The target is the DNA starvation/stationary phase protection protein from Mycoplasmatota.

Target sequence: MNQTIEALNRQVADFGVLYVKLHNYHWLVNGPQFYQLHMLFEKLYDETAERLDEIAERILQIGGVPLASLKEFLARTALLEARGNETPIEMINQTIYDFTTVNEGVRASLKTAQAEGDENTVDLLIGISRSLEKHLWMLGALEK

Starting nanobody, numbered sequentially along the chain: EVQLVESGGGLVQAGGSLRLSCVASGIILEKAYVAWYRQPPGNERDWVATIYGDLIRYADSVKGRFTVSRDNAKNTLYLQMNSLEPEDTATYYCWDAPDNIWGQGTLVTVSS

Here is the predicted structure of the unmutated complex.
């Protein structure tokens, strides 16, 4: 359980930073795809908030304490923050890069939970990974 | 075809230094989102550092000891590792996020 708690806190940090990053894109995107991307980034940060809550609450359920401050998120996350001047194509590419990075972390945490026999955490993480992979496919099609 | 080739690993005593290289072909590293990861023996891969343009970010466990740099003319990413500790023992990989491409890895062993 201790290794699973530590592993899940990386996802808490990643989703916490991603939430703010997707808001940055939602607010700042412009150009001919504005309507589509503005709504897309909102849908994505809403889902990100849901995933953050699910993982943080799972940590509590297995006796841990989730990271819960911006300082802790930034200290643990593998993600870069938004620059604040990305073009729309850069925002799309950054979202692809970030979702790929987060999914790599989710799959590593899945293996940790498996090794500790925590099947309920494994089930949660499979669902999250499947959702991230669906978004990556859709974002990849949008980039083309 | 995107390829990443790491080199520079080896055996070093605690407190020592190594410089790893990641030579890329098929992508332009100056414009790429690239990361260093490491996999300690018997464990999962851990994130070490990411570079994208002018932005560089380090894991807390290596801040102040490791430095990432890029030579755009040689299309090569470097990881300078100082003040090495036995817990830094791992296979080090560079990773190209857009293509989800890993290099073959280079082994770093830090002895006490």
């Amino acid at each position: 359980m201790n290794q699973t708690i530590e592993a899940l806190n990386r996802q808490v940090a990643d989703f916490g930073v991603l939430y703010v990053k997707l808001h940055n894109y939602h607010w700042l995107v412009n150009g001919p795809q504005f309507y589509q991307l503005h709504m897309l980034f909102e849908k994505l940060y809403d889902e990100t908030a849901e995933r953050l809550d699910e993982i943080a609450e799972r940590i509590l359920q297995i006796g841990g304490v989730p990271l819960a401050s911006l300082k802790e998120f930034l200290a643990r996350t593998a993600l870069l923050e938004a620059r604040g001047n990305e073009t729309p194509i850069e925002m799309i590419n950054q979202t692809i890069y970030d979702f790929t990075t987060v999914n790599e972390g989710v799959r590593a945490s899945l293996k940790t939970a498996q090794a500790e026999g925590d099947e309920n955490t494994v089930d949660l993480l499979i669902g999250i990974s499947r959702s991230l992979e669906k978004h990556l496919w859709m974002l990849g099609a949008l980039e083309k | 075809e995107v390829q990443l080739v790491e080199s520079g690993g080896g055996l070093v005593q605690a407190g020592g230094s190594l410089r790893l290289s990641c030579v890329a072909s098929g992508i332009i590293l100056e414009k790429a989102y690239v990361a260093w990861y490491r996999q300690p023996p018997g464990n999962e891969r851990d994130w070490v550092a990411t570079i994208y343009g002018d932005l560089i970010r380090y894991a807390d466990s290596v801040k102040g000891r490791f430095t990432v740099s890029r030579d755009n003319a040689k299309n090569t990413l470097y990881l300078q590792m100082n003040s090495l500790e036995p817990e830094d023992t791992a296979t080090y990989y560079c990773w190209d996020a857009p293509d989800n491409i890993w290099g073959q890895g280079t082994l770093v062993t830090v002895s006490s």

All structures and binding changes here are computed predictions, not measurements.

What does Tyr33→Gln + Tyr52→Arg + Pro98→Lys do to the starting nanobody?

Result: Predicted binding is greatly improved, and all three replacements are carried forward. The starting design cannot be placed reliably on the target, but this variant can. Gln33 in CDR1 and Arg52 in CDR2 both contact target Leu80 and Gln94, with Gln33 also touching Tyr97. In CDR3, Lys98 forms a salt bridge with target Glu143. No single replacement can take the credit.

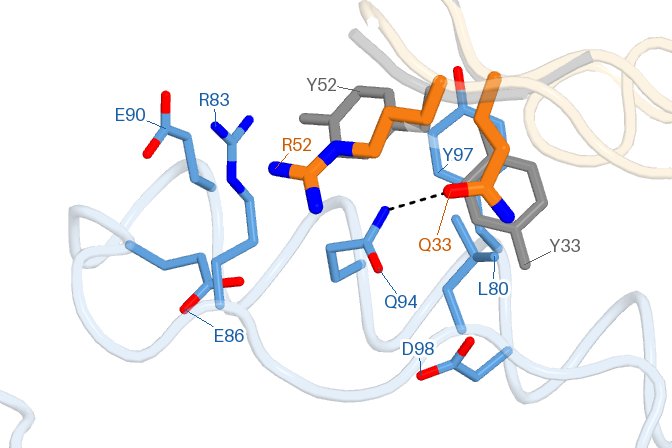
Tyr33→Gln + Tyr52→Arg near target Leu80, Gln94 and Tyr97, with old side chains gray, new ones orange and target residues blue. These views use one predicted model apiece and draw its polar contacts as dashes; the text counts only contacts that most of the models share.

How does Gln33→Arg fare?

Result: It is a much poorer predicted binder, with no dependable placement. Gln33 lies against target Leu80 and Tyr97 and hydrogen-bonds to Gln94, a spot that may not accommodate a longer, charged side chain.

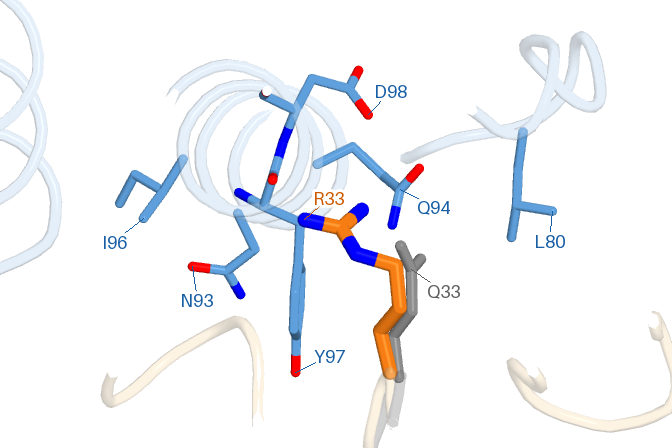
Gln33→Arg overlaid on the earlier pose, near target Leu80, Gln94 and Tyr97.

What about Trp95→Phe + Asp96→Thr + Lys98→Leu in CDR3?

Result: Predicted binding is sharply reduced. Trp95 covers target Thr100, Thr101 and Glu104, whereas the smaller Phe reaches only Thr100. Leu98 adds packing against target Ile96 but gives up the Glu143 salt bridge. Either loss could matter, while position 96 only grazes the target in both designs.

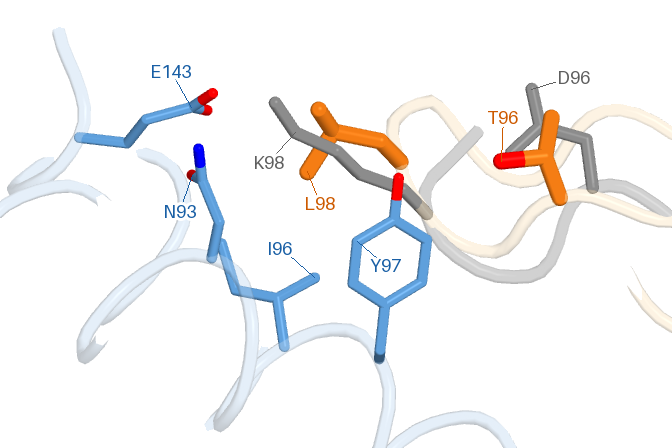
Lys98→Leu + Asp96→Thr near target Ile96, Tyr97 and Glu143.

What if the charge is reversed with Lys98→Asp?

Result: This is a better predicted binder and becomes the best design so far. Asp98 trades the salt bridge with target Glu143 for one with Arg83, and hydrogen-bonds to Asn93 and Gln94. The nanobody shifts, gaining contacts through its Ala35 and Tyr37 and losing some through Gln33 and Glu44, so the benefit may reflect the whole rearrangement.

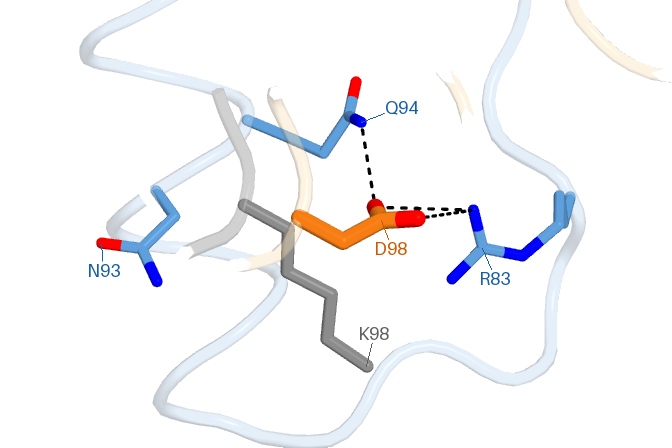
Lys98→Asp near target Arg83, Asn93 and Gln94, with the old binder overlaid on the new pose.

What comes of Trp95→Met + Ala97→Trp + Asp98→Asn?

Result: Predicted binding is greatly reduced, and no reliable complex emerges. Binder Trp95 and Ala97 both rest against target Tyr97. Redistributing their bulk may spoil that fit, and neutral Asn cannot keep the salt bridge to target Arg83.

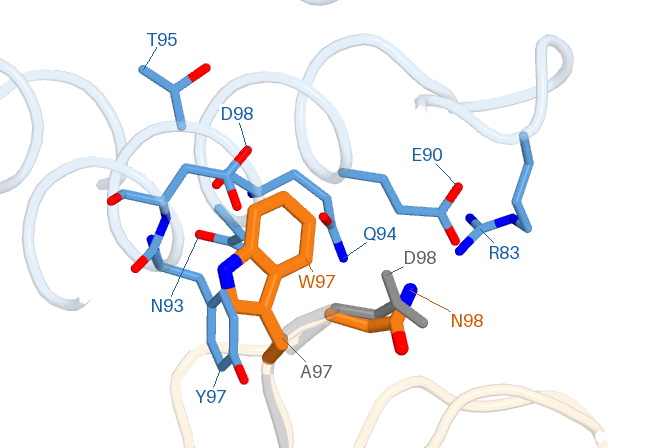
Ala97→Trp + Asp98→Asn on the earlier pose, near target Arg83, Gln94 and Tyr97.

How does Thr50→Phe + Arg57→Lys + Asp98→Ala compare?

Result: The variant is a far poorer predicted binder, and its position is uncertain. In CDR2, Thr50 hydrogen-bonds to target Tyr97, and Arg57 to the target backbone at Leu74, Thr77 and Leu79. Phe lacks the hydroxyl, Lys offers fewer donors and Ala drops Asp98's charge, so several anchors may fail together.

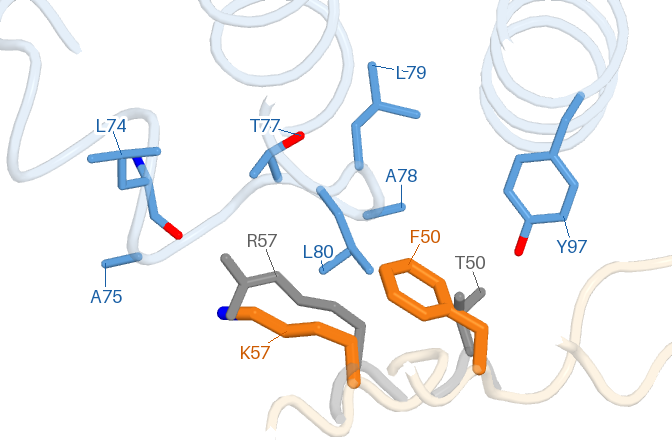
Arg57→Lys + Thr50→Phe on the earlier pose, near target Leu74, Leu79 and Tyr97.

What does Arg57→Trp do alone?

Result: Predicted binding is much reduced, leaving no trustworthy placement. Arginine can donate hydrogen bonds to several backbone carbonyls at once, and tryptophan's bulky ring, with one donor, probably cannot do the same along this target loop.

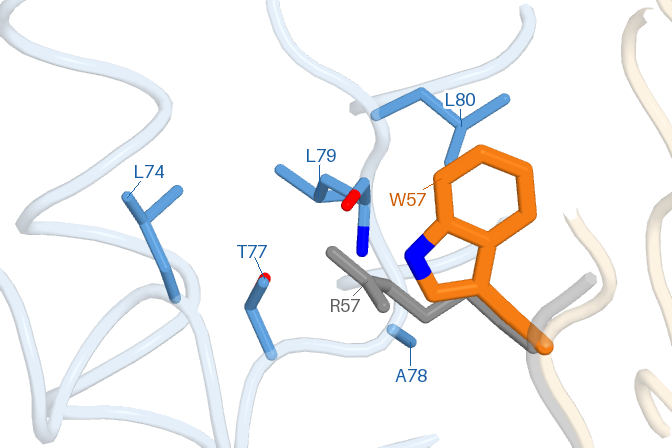
Arg57→Trp on the earlier pose, beside target Leu74, Thr77 and Leu79.

And Arg57→Lys + Asp98→Glu + Asn100→Tyr?

Result: This is a poorer predicted binder. Lys57 keeps the backbone bonds to target Leu74 and Thr77 but loses Leu79. The nanobody shifts, and Glu98 sits near the like-charged target Glu143 instead of pairing with Arg83. Binder position 100 swaps packing on target Asn93 for contact with Thr100 and a hydrogen bond to Glu104, apparently too little to compensate.

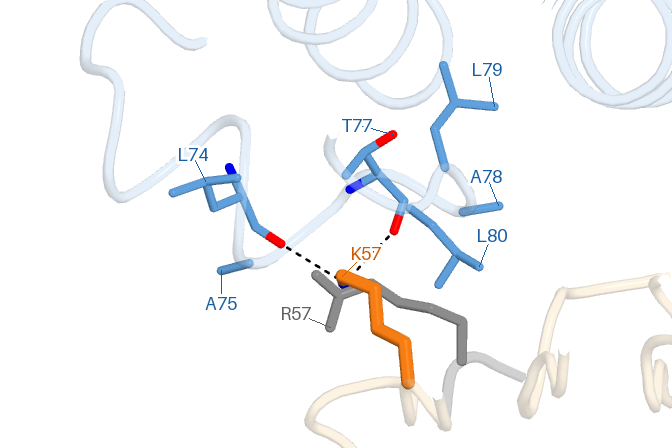
Arg57→Lys beside target Leu74, Thr77 and Leu79.

What happens with Ala35→Tyr + Arg52→Asn + Asp98→Glu?

Result: Predicted binding falls steeply, with no clear docking position. Tyr may crowd target Tyr97 where little Ala35 fits. Asn may fall short of Arg52's target partners Leu80, Glu81 and Arg83, and Glu may misplace the charge at 98.

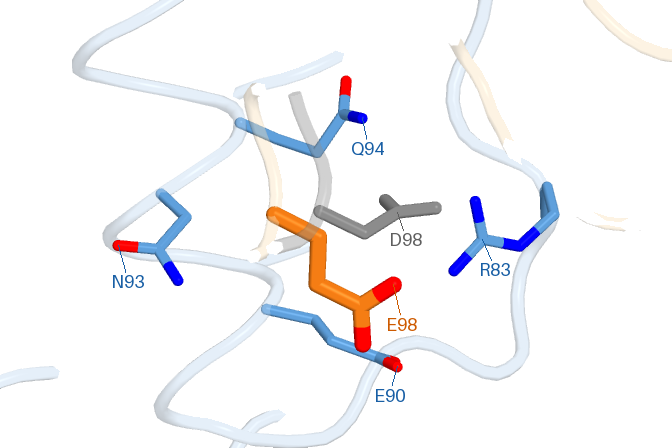
Asp98→Glu on the earlier pose, near target Arg83, Asn93 and Gln94.

How do three serines fare, in Thr50→Ser + Arg57→Ser + Asp98→Ser?

Result: They give a much poorer predicted binder that cannot be placed reliably. Ser50 retains a hydroxyl, but serine probably lacks the reach for Arg57's backbone bonds and has no charge to offer target Arg83.

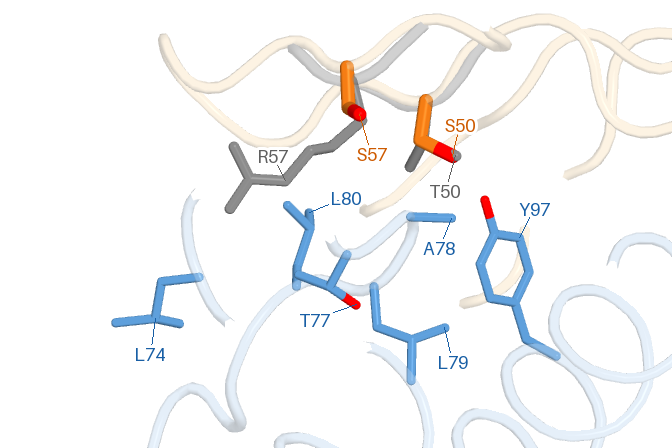
Arg57→Ser + Thr50→Ser on the earlier pose, near target Leu74, Leu79 and Tyr97.

What is the effect of Ala97→Thr?

Result: Predicted binding is improved, making this the best design so far. Like alanine, Thr97 rests against target Tyr97, but it adds two hydrogen bonds with target Gln94, one involving backbone. These seem to outweigh the packing lost at binder Ala35 and Trp47.

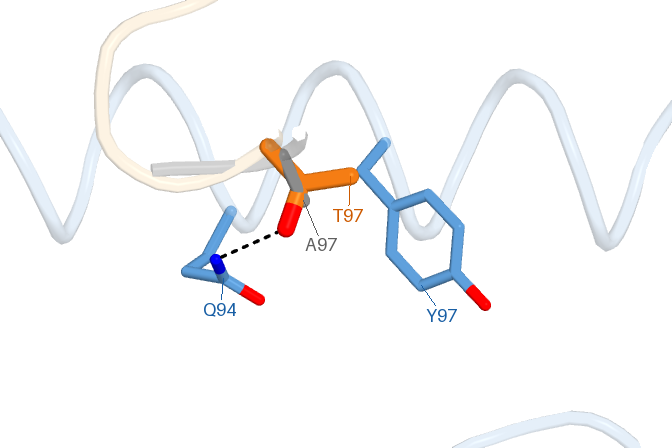
Ala97→Thr beside target Gln94 and Tyr97.

What about Gln33→Ile + Arg57→Asp + Thr97→Asp?

Result: Predicted binding is greatly reduced, and the complex becomes uncertain. Ile cannot supply Gln33's hydrogen bond to target Gln94, and Asp97 may disturb Thr97's bonds to the same residue. Asp57 has no side-chain donor for the target backbone.

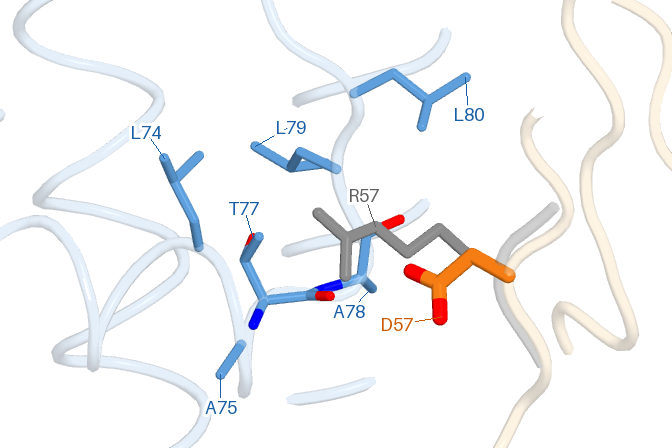
Arg57→Asp on the earlier pose, beside target Leu74, Ala78 and Leu79.

How does Thr97→Lys compare?

Result: It is a far poorer predicted binder, without a settled position. A long, charged side chain probably fits badly where compact threonine meets target Gln94 and Tyr97.

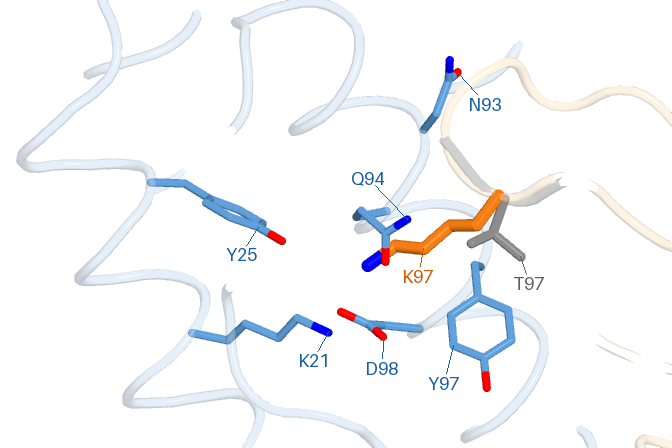
Thr97→Lys on the earlier pose, near target Tyr25, Gln94 and Tyr97.

What follows from Gln33→Val + Arg57→Tyr + Asp98→Tyr?

Result: Predicted binding is reduced. Val33 and Tyr57 still lie against target Leu80 but lose their predecessors' hydrogen bonds. Tyr98 packs broadly and hydrogen-bonds to target Arg83 and Glu86, yet the salt bridge is gone, as is binder Thr97's backbone bond. Added packing does not appear to make up for these polar contacts.

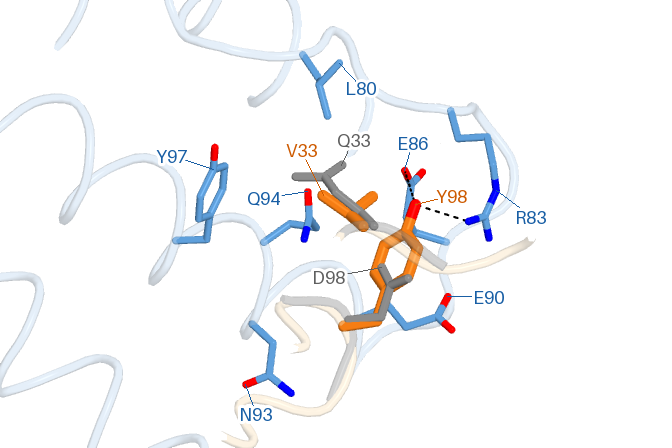
Asp98→Tyr + Gln33→Val near target Leu80, Arg83, Glu86 and Gln94.

What does Thr50→Leu + Arg52→Asp + Arg57→Tyr do in CDR2?

Result: The variant is a much poorer predicted binder, with no reliable placement. The old residues hydrogen-bond to target Tyr97 and the backbone of Glu81, Leu74 and Leu79. Disrupting that network may outweigh any benefit of an acid near target Arg83.

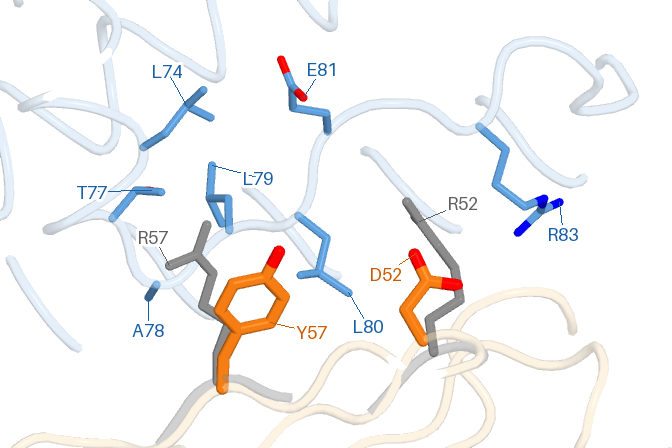
Arg57→Tyr + Arg52→Asp on the earlier pose, near target Leu79, Leu80, Glu81 and Arg83.

What happens with Thr97→Phe?

Result: Predicted binding is sharply reduced, and the docking is again uncertain. Phe removes the hydroxyl that serves target Gln94, and its ring is probably too large for the space beside target Tyr97.

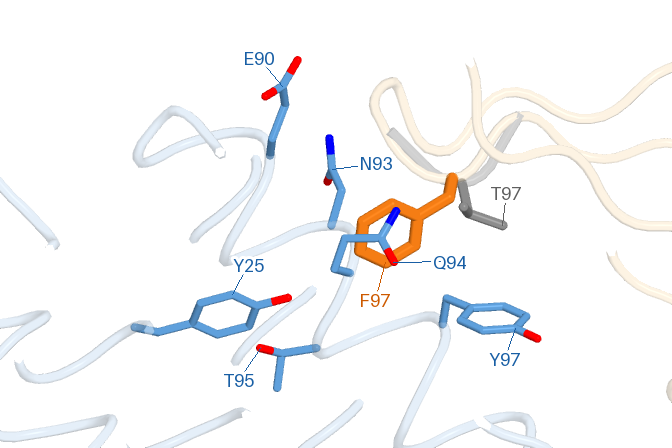
Thr97→Phe on the earlier pose, near target Gln94 and Tyr97.

The best design overall carries Tyr33→Gln + Tyr52→Arg + Ala97→Thr + Pro98→Asp and is a far better predicted binder than the start, with a confidently modelled interface.

Final sequence: EVQLVESGGGLVQAGGSLRLSCVASGIILEKAQVAWYRQPPGNERDWVATIRGDLIRYADSVKGRFTVSRDNAKNTLYLQMNSLEPEDTATYYCWDTDDNIWGQGTLVTVSS

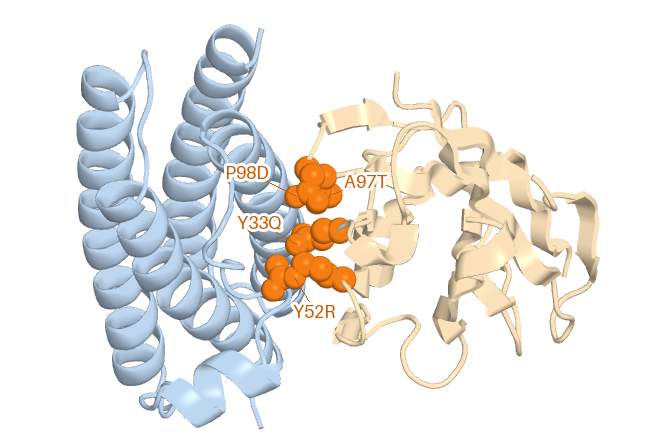
The final complex, with the target pale blue, the binder pale orange and side chains that differ from the start as orange spheres.

The predictions favor a binder that grips both the target loop around Leu80 and the helix bearing Gln94 and Tyr97. Along the loop, they favor Arg57 donating hydrogen bonds to the target backbone. Binder Arg52 does likewise, though it is never varied alone. At the helix, they favor modest polar side chains: binder Gln33 and Thr97 bond to target Gln94, and binder Thr50 to target Tyr97. A short acid at binder position 98 pairs with target Arg83. The binder's Trp95, Tyr37 and Trp47 supply aromatic packing, although their individual contributions are untested.

The predictions argue against arginine at binder position 33, tryptophan at 57, and long or bulky side chains at 97. Combined replacements that give up Arg57's backbone bonds or Asp98's salt bridge also fare worse, even when they add packing.